# Mutating an antibody Fv against an FKBP-type domain

The target is the FKBP-type PPIase domain of the 46 kDa FK506-binding nuclear protein from Spodoptera frugiperda.

Target sequence: GKVVMVYYEGRLKQNNKMFDNCVKGPGFKFRLGSKEVISGWDVGIAGMKVGGKRKIVCPPAMAYGAKGSPPVIPPNSTLVFEVDLKNVK

Starting Fv, numbered sequentially along each chain: VH: EVQLVQSGAEVKKPGSSVKVSCKASGYSNSGSVISWVRQAPGQGLEWMGVISMFIGVTNYAQKFQGRVTITADESTSTAYMELSSLRSEDTAVYYCARRMIIRLIRAGYWGQGTLVTVSS VL: NFMLTQPHSVSESPGKTVTISCTRSSGKIENNYLQWYQQRPGSAPTTVIYEDTKPPSGVPDRFSGSIDSSSNSASLTISGLKTEDEADYYCQSDDTSVTVDVFGGGTKLTVL

Co-folded model of the target and the binder:
């Protein structure tokens, strides 16, 4: 339920192409565990400490599933994130 | 906190082109998807097309294929929509809308709209 | 491609409940996420329902969304109507295979 700020890079596992990042400024802000983001993030970021880094592999069921997220995320995509927890409030 | 600021209103003659800009202010626009949606006076919302800011992939509604070009400059966090061969029926408010790929909400941010008037 | 069909207008009294329908012409409605947008005069649209049923933070619980597979339609239901709910409402969905978004024609809600 806490608000977190992260840097991250996101890639499609199938071709290793980056589709998203946040590597500058105060970080990408969201309320952890509140379903604002894909479930792979709510689960995978839980328990991180400020200054911590994680590689988070999100299977389709914890990302966008069979529906995907056009035009960027194809159906049934596994997503790979490198996440750096910058702040917790 | 992200805001989308669009370029100002334009008056155009039939047959000309218009290019509307949409600049994200605040932090990171990487991985954003920008959609362009227009609304003629008294009418509903009409999707025109989309660009992935980071990847550069575009898709256009069939109605606008051949007349619309959507581009992005990721270094300035700005998307552009250019509509050519303008007709009076292209008079509308043109909106950009942004979705962050990691968030579940669709079109969470909208620009203020840009009125384009096409008259002779 | 496909169409989303909405009633042109609906009206209802304050305190009552209204339902706005959105019917998909081809393809199964449940195969793609559906959004609802509210637009007040002179303003840009704002999201009131995303992913079929979910209101964003700041949208009152009296706004709810549902999907009916048998009629291939979605519904936006607004209970406890307030005069500030008077607006145009649009549904929106997509076709994942061709990366196309479609808006419904819009519904003008009048609260009298």
């Amino acid at each position: 339920g806490k608000v977190v700020m992260v840097y991250y890079e996101g890639r499609l596992k199938q071709n290793n192409k980056m589709f998203d990042n946040c590597v500058k400024g105060p970080g990408f802000k969201f309320r952890l565990g509140s379903k604002e983001v894909i479930s792979g993030w709510d689960v995978g970021i839980a328990g991180m400490k400020v200054g911590g880094k994680r590689k988070i592999v999100c299977p389709p069921a914890m990302a966008y599933g069979a529906k995907g997220s056009p035009p960027v995320i194809p159906p049934n995509s596994t997503l790979v994130f490198e996440v750096d927890l910058k702040n917790v409030k | 906190e992200v805001q989308l600021v669009q370029s100002g209103a334009e008056v155009k003659k039939p047959g000309s082109s218009v290019k509307v800009s949409c600049k994200a202010s605040g932090y990171s626009n990487s991985g954003s998807v920008i959609s362009w949606v227009r609304q003629a006076p008294g009418q509903g919302l009409e999707w025109m097309g989309v660009i992935s800011m980071f990847i550069g992939v575009t898709n256009y509604a069939q109605k606008f294929q051949g007349r619309v070009t959507i581009t992005a400059d990721e270094s300035t966090s700005t998307a552009y929509m250019e509509l050519s061969s303008l007709r009076s029926e292209d008079t509308a408010v043109y909106y950009c809308a942004r979705r962050m790929i990691i968030r579940l909400i669709r079109a969470g941010y909208w620009g203020q709209g840009t009125l384009v008037t096409v008259s002779s | 491609n496909f169409m989303l069909t909405q009633p042109h207008s609906v009206s209802e009294s304050p305190g009552k409940t209204v339902t706005i329908s959105c019917t998909r012409s081809s393809g199964k409605i449940e195969n793609n996420y559906l959004q609802w947008y509210q637009q007040r005069p002179g303003s840009a649209p704002t999201t009131v329902i995303y992913e079929d049923t979910k209101p964003p933070s700041g949208v009152p619980d009296r706004f709810s969304g549902s999907i009916d597979s048998s009629s291939n339609s979605a519904s936006l239901t607004i209970s406890g109507l307030k005069t500030e709910d008077e607006a145009d409402y649009y549904c929106q969905s997509d076709d994942t295979s061709v990366t196309v978004d479609v808006f419904g024609g819009g519904t003008k809600l009048t609260v009298l």

All structures and effects on binding described here are computational predictions, and none has been measured.

## Round 1: Heavy Arg99→Ile and light Asn32→Trp

Heavy Arg99, in CDR-H3, hydrogen-bonds to target Ser69 and the Pro70 backbone, while light Asn32, in CDR-L1, grazes target Lys67. Replacing them with isoleucine and tryptophan is predicted to reduce affinity relative to the starting design.

Heavy Ile99 finds no lasting contact, and light Trp32 remains peripheral. The lost hydrogen bonds, which an aliphatic side chain cannot supply, are the likelier cause.

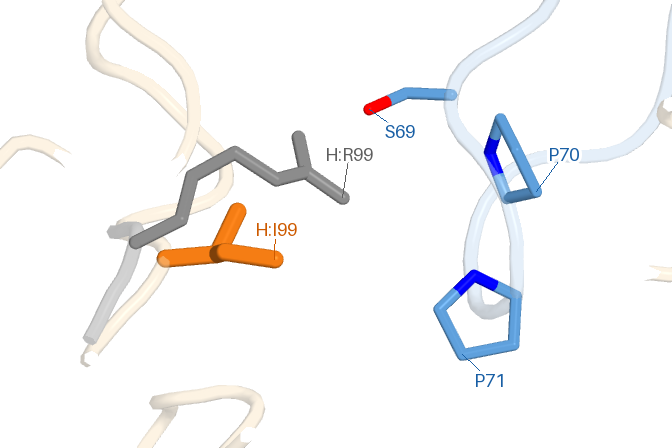
Heavy Arg99→Ile beside target Ser69, Pro70 and Pro71, with the old side chain gray, the new one orange and target residues blue. Here and below, any dashes link polar atoms that lie close in one sampled model; some don't hold up in repeat predictions, and the text doesn't count them.

## Round 2: Heavy Arg99→Asn and Ile101→Leu

The same arginine now changes together with heavy Ile101, which rests against target Phe19, Val72 and Ile73. What the pair produces in the model is weaker binding, so the starting design stays.

Heavy Leu101 trades target Ile73 for Asp20, and heavy Asn99 makes no stable contact. Asparagine is polar but probably too short to replace arginine, although the leucine may share the blame.

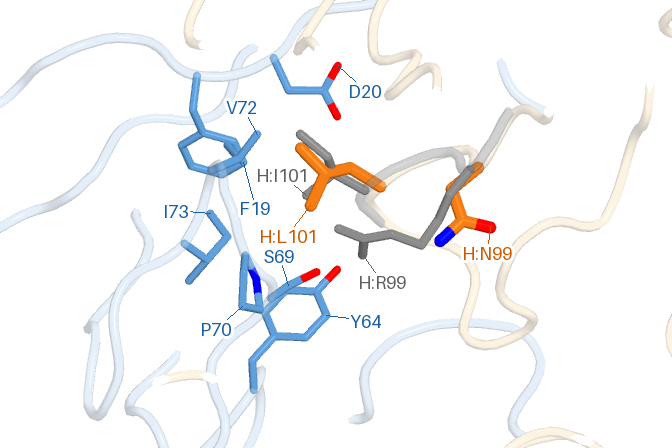
Heavy Arg99→Asn and Ile101→Leu among target Phe19, Asp20, Ser69, Pro70 and Val72.

## Round 3: Heavy Ile102→Phe

Heavy Ile102 occupies a hydrophobic pocket formed by target Phe28, Val37, Ile38, Trp41 and Phe81, and its backbone bonds to that of Ile38. In the computational screen, phenylalanine here is predicted to weaken binding greatly and is discarded.

The variant cannot be placed reliably, so its contacts are unknown. A rigid aromatic ring may be too large for the space that isoleucine fills.

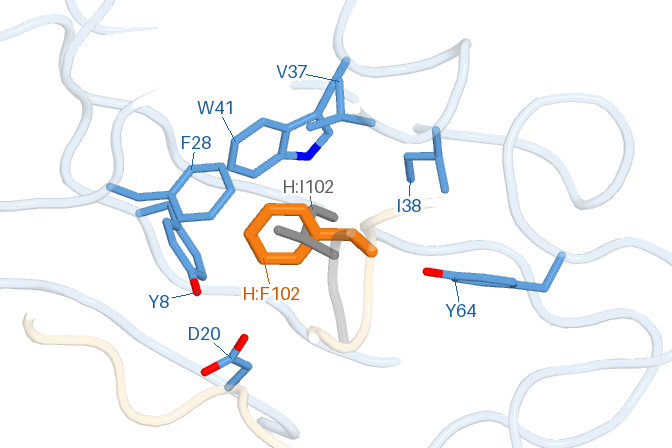
Heavy Ile102→Phe with target Phe28, Val37, Ile38 and Trp41.

## Round 4: Heavy Asn29→Ser and Ile101→Pro

Heavy Asn29, in CDR-H1, has no persistent target contact, whereas heavy Ile101 combines its hydrophobic packing with a backbone hydrogen bond to target Tyr64. The computed result is tighter binding, and both mutations enter the best design so far.

Heavy Ser29 brushes target Tyr8, Asp20 and Asn21. Heavy Pro101 keeps target Phe19, Val72 and Tyr64 and exchanges Ile73 for Asp20. New hydrogen bonds join heavy Arg99 to target Tyr64 and light Tyr50 to the target Lys35 backbone. Proline may stiffen CDR-H3 in a suitable shape, but its contribution cannot be separated from the serine's.

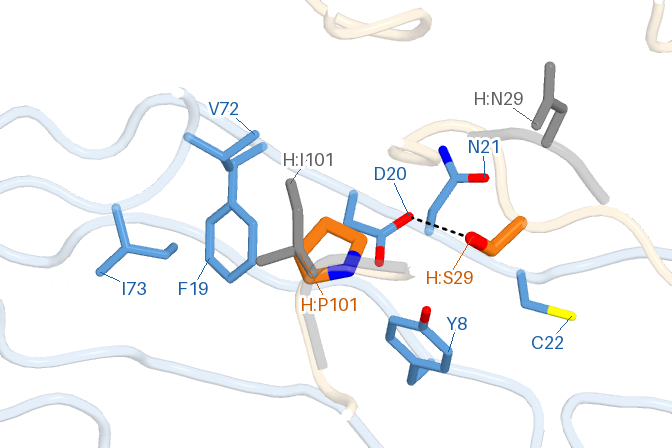
Heavy Asn29→Ser and Ile101→Pro near target Tyr8, Phe19, Asp20, Asn21 and Val72.

## Round 5: Heavy Leu104→Phe and light Thr96→Phe

Heavy Leu104 lies against target Glu36, Val37, Ile38 and Tyr64, sharing a backbone hydrogen bond with Glu36. Light Thr96, in CDR-L3, touches target Pro70 and Pro75. With phenylalanine at both positions, predicted engagement of the target wanes, and the pair is dropped.

Light Phe96 spreads further over the target's proline-rich loop, but heavy Phe104 loses target Glu36, and heavy Ile102 loses target Val37. The added bulk at either site may unsettle CDR-H3.

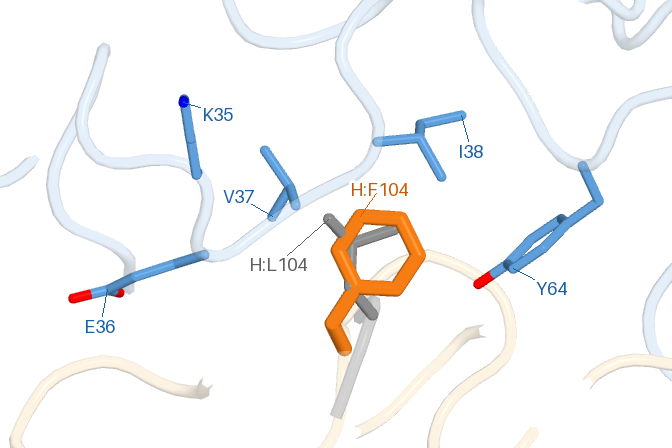
Heavy Leu104→Phe beside target Glu36, Val37, Ile38 and Tyr64.

## Round 6: Light Glu30→Asp

Light Glu30, in CDR-L1, hydrogen-bonds through its backbone to target Lys67. The aspartate variant is modelled as affinity-neutral and is not adopted.

The bond survives, as one would expect of a main-chain interaction when the side chain merely shortens and keeps its charge.

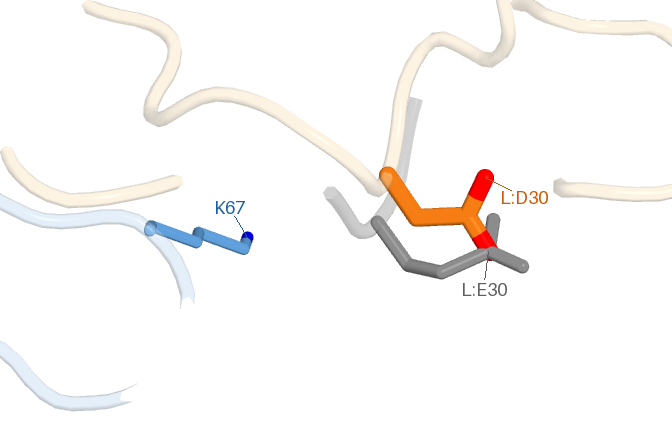
Light Glu30→Asp next to target Lys67.

## Round 7: Heavy Arg99→Tyr and light Thr96→Ser

In the best design so far, heavy Arg99 bonds to target Tyr64 and Ser69, and light Thr96 meets target Pro70 and Pro75. What these mutations produce is weaker predicted binding, and neither is kept.

Heavy Tyr99 retains only the bond to target Ser69, while light Ser96, lacking threonine's methyl group, loses target Pro75. Either loss could matter, and new contacts from heavy Tyr27 and Arg106 apparently do not compensate.

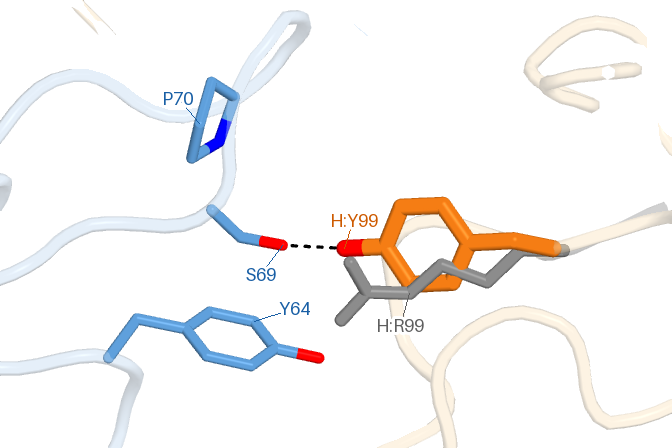
Heavy Arg99→Tyr with target Tyr64, Ser69 and Pro70.

## Round 8: Heavy Pro101→Lys

Heavy Pro101 sits against target Phe19, Asp20 and Val72 and bonds through its backbone to Tyr64. The screen predicts that lysine weakens binding sharply, so proline stays.

Lysine keeps the same partners, but heavy Arg99 exchanges its bonds to target Tyr64 and Ser69 for one to the Pro70 backbone, and heavy Leu104 loses target Ile38. A looser loop, or a charge in largely nonpolar surroundings, could explain the penalty.

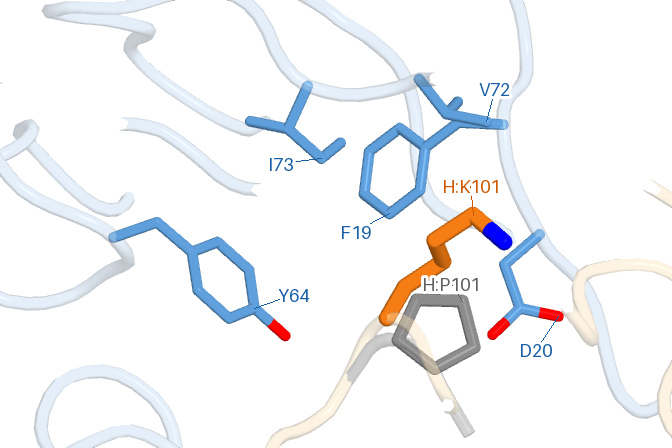
Heavy Pro101→Lys among target Phe19, Asp20, Tyr64 and Val72.

## Round 9: Heavy Phe54→Ile and Arg103→Asn

Heavy Phe54, in CDR-H2, covers target Met18 and Phe19. Heavy Arg103 leans on target Phe28, forms a salt bridge with Glu36, and hydrogen-bonds to Tyr64 and the Lys29 backbone. Computed for this pair is much weaker binding, and it is set aside.

Heavy Ile54 preserves its packing and adds target Asp20, whereas heavy Asn103 only skims the surface. Losing arginine's reach and charge is probably the main cost.

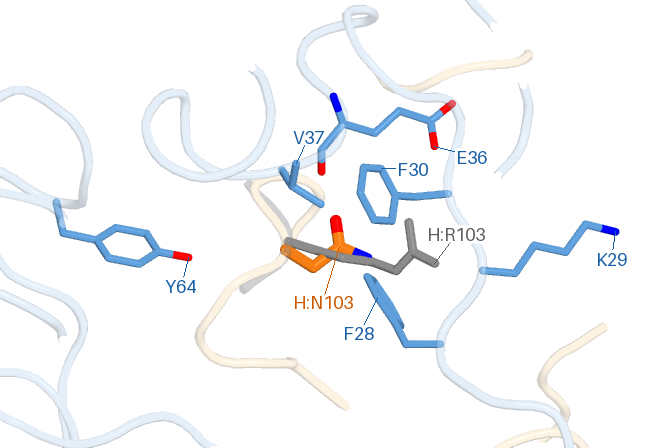
Heavy Arg103→Asn beside target Phe28, Lys29, Glu36 and Tyr64.

## Round 10: Heavy Leu104→Pro

Heavy Leu104 still bonds to the target Glu36 backbone and contacts target Glu36, Val37, Ile38 and Tyr64. With proline, predicted engagement intensifies greatly, making this the best design so far.

Having no amide hydrogen, heavy Pro104 gives up the backbone bond, and it touches only target Val37 and Ile38, against which heavy Ile102 no longer packs. However, heavy Arg103 now bonds to the target Glu36 backbone, light Tyr33 bonds to the target Tyr64 backbone, and heavy Arg99 switches from target Tyr64 to Pro70. Proline plausibly holds the loop in a shape that favors this network and costs less to order on binding.

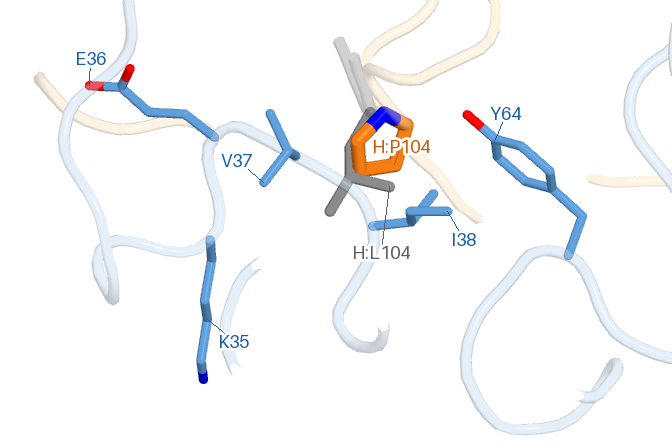
Heavy Leu104→Pro with target Glu36, Val37, Ile38 and Tyr64.

## Round 11: Heavy Tyr27→Phe

Heavy Tyr27, in CDR-H1, makes glancing contact with target Pro26. Removing its hydroxyl is predicted to be affinity-neutral, and tyrosine remains.

Heavy Phe27 has no consistent partner, though heavy Ser28 gains a bond to the target Gly27 backbone. The hydroxyl seems to matter little at this edge.

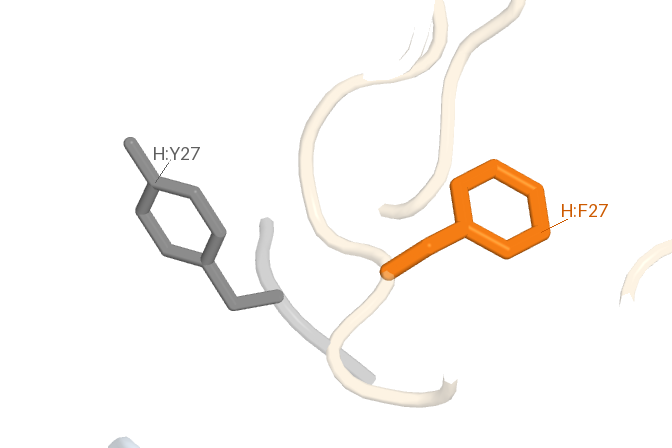
Heavy Tyr27→Phe, with no target residue close enough to be drawn.

## Round 12: Heavy Arg103→Leu and light Tyr33→Phe

Heavy Arg103 makes polar contacts with target Lys29, Glu36 and Tyr64. Light Tyr33, in CDR-L1, lies against target Tyr64 and Lys67 and bonds to the Tyr64 backbone. What the two mutations produce in the model is far weaker binding, and both are rejected.

Heavy Leu103 packs against target Phe28 and Val37, and light Phe33 keeps its packing, but the salt bridge and the hydrogen bonds at both positions disappear. Nonpolar contact appears a poor substitute, though the cost cannot be divided between the sites.

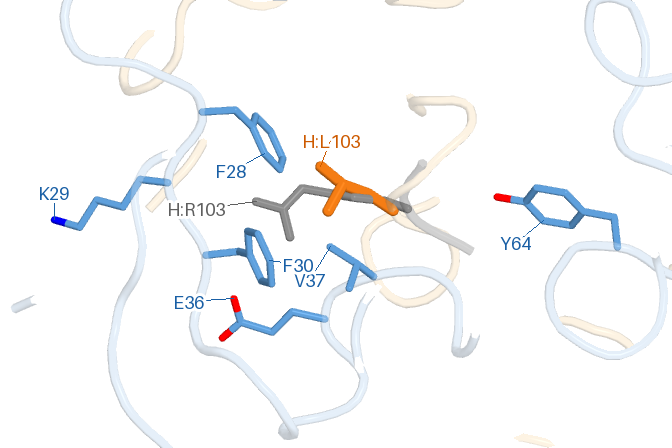
Heavy Arg103→Leu near target Phe28, Lys29, Glu36 and Val37.

## Round 13: Heavy Phe54→Gln

Heavy Phe54 now contacts target Met18, Phe19 and Asp20. The screen predicts that glutamine leaves binding essentially unchanged, so phenylalanine is retained.

Heavy Gln54 still reaches target Met18 and Phe19, suggesting that this patch does not require an aromatic ring.

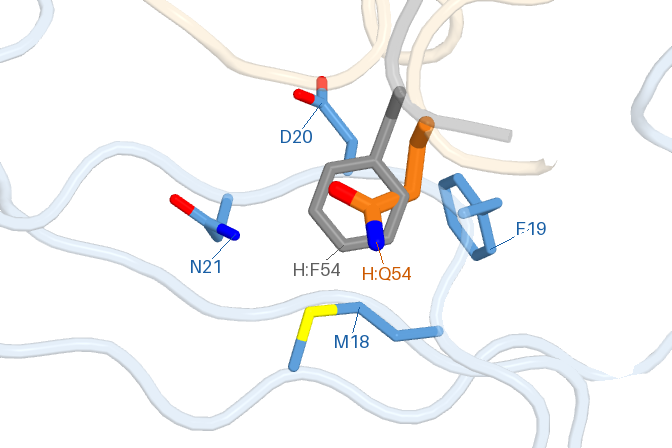
Heavy Phe54→Gln beside target Met18, Phe19 and Asp20.

## Round 14: Heavy Val57→Ile and light Asn31→Asp

Heavy Val57, in CDR-H2, has no regular target contact, and light Asn31, in CDR-L1, only brushes target Lys67. Computed binding is about the same, and the pair is not carried forward.

Heavy Ile57 just reaches target Pro71 as heavy Val50 loses it. Light Asp31 forms no salt bridge with target Lys67, which may be why its charge brings no evident benefit.

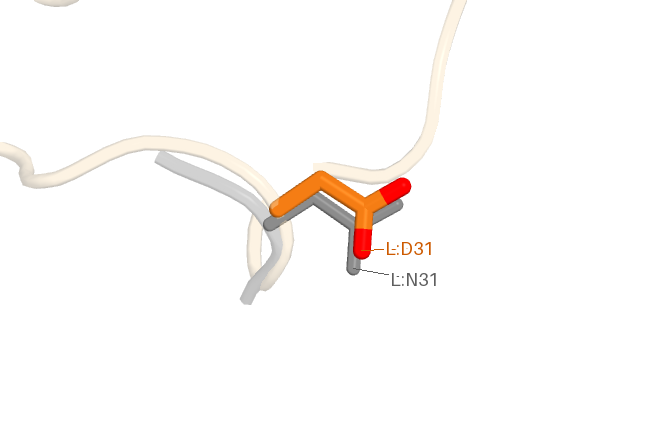
Light Asn31→Asp, with no target residue within drawing distance.

## Round 15: Heavy Pro101→Glu and light Thr99→Glu

Heavy Pro101 rests on target Phe19, Asp20 and Val72, and light Thr99, in CDR-L3, on target Pro71. With glutamate at both sites, predicted engagement wanes steeply, and neither is kept.

Heavy Glu101 bonds to target Ser69, while heavy Arg99 loses that partner. Light Glu99 keeps target Pro71, but heavy Val33 and Val50 lose it. As with lysine, added charge and flexibility at heavy position 101 may be responsible, although the light mutation could contribute.

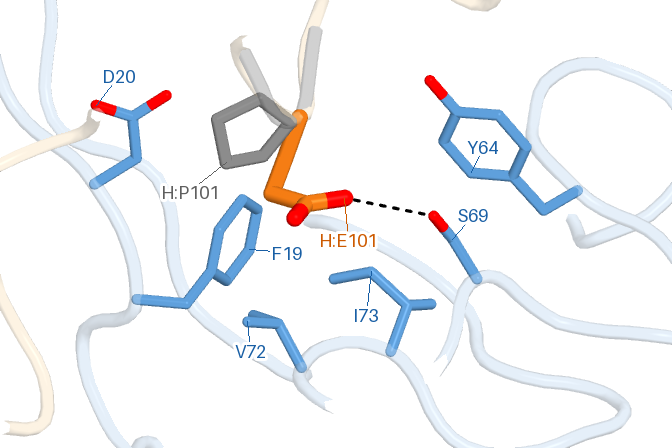
Heavy Pro101→Glu among target Phe19, Tyr64, Ser69, Val72 and Ile73.

## What the predictions favor

The best design overall carries heavy Asn29→Ser, Ile101→Pro and Leu104→Pro. Its interface is confidently modelled, and it is predicted to bind far better than the start.

Final sequence: VH: EVQLVQSGAEVKKPGSSVKVSCKASGYSSSGSVISWVRQAPGQGLEWMGVISMFIGVTNYAQKFQGRVTITADESTSTAYMELSSLRSEDTAVYYCARRMPIRPIRAGYWGQGTLVTVSS VL: NFMLTQPHSVSESPGKTVTISCTRSSGKIENNYLQWYQQRPGSAPTTVIYEDTKPPSGVPDRFSGSIDSSSNSASLTISGLKTEDEADYYCQSDDTSVTVDVFGGGTKLTVL

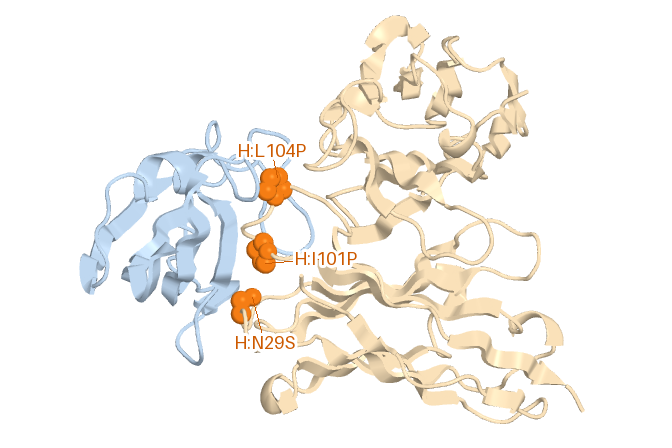
The final complex, with the target pale blue, the binder pale orange and side chains that differ from the start as orange spheres.

The predictions favor an interface centered on a compact, probably rigid CDR-H3. Heavy position 102 suits isoleucine, which ends up among target Tyr8, Phe28, Trp41 and Phe81. Proline is favored at heavy positions 101 and 104, with the clearest evidence at 104. Long hydrogen-bond donors complete the loop: heavy Arg99 for target Ser69 and Pro70, and heavy Arg103 for target Lys29 and Glu36. Every replacement of either arginine lowers predicted binding, although always alongside another mutation.

Around this core, light Tyr33 meets target Tyr64 and Lys67, and the small light Thr96 and Thr99 meet the proline-rich loop. Heavy positions 27 and 54 and light position 30 tolerate the substitutions tried. The predictions argue against aromatic bulk at heavy 102 and possibly 104, charge at heavy 101, and removal of either arginine.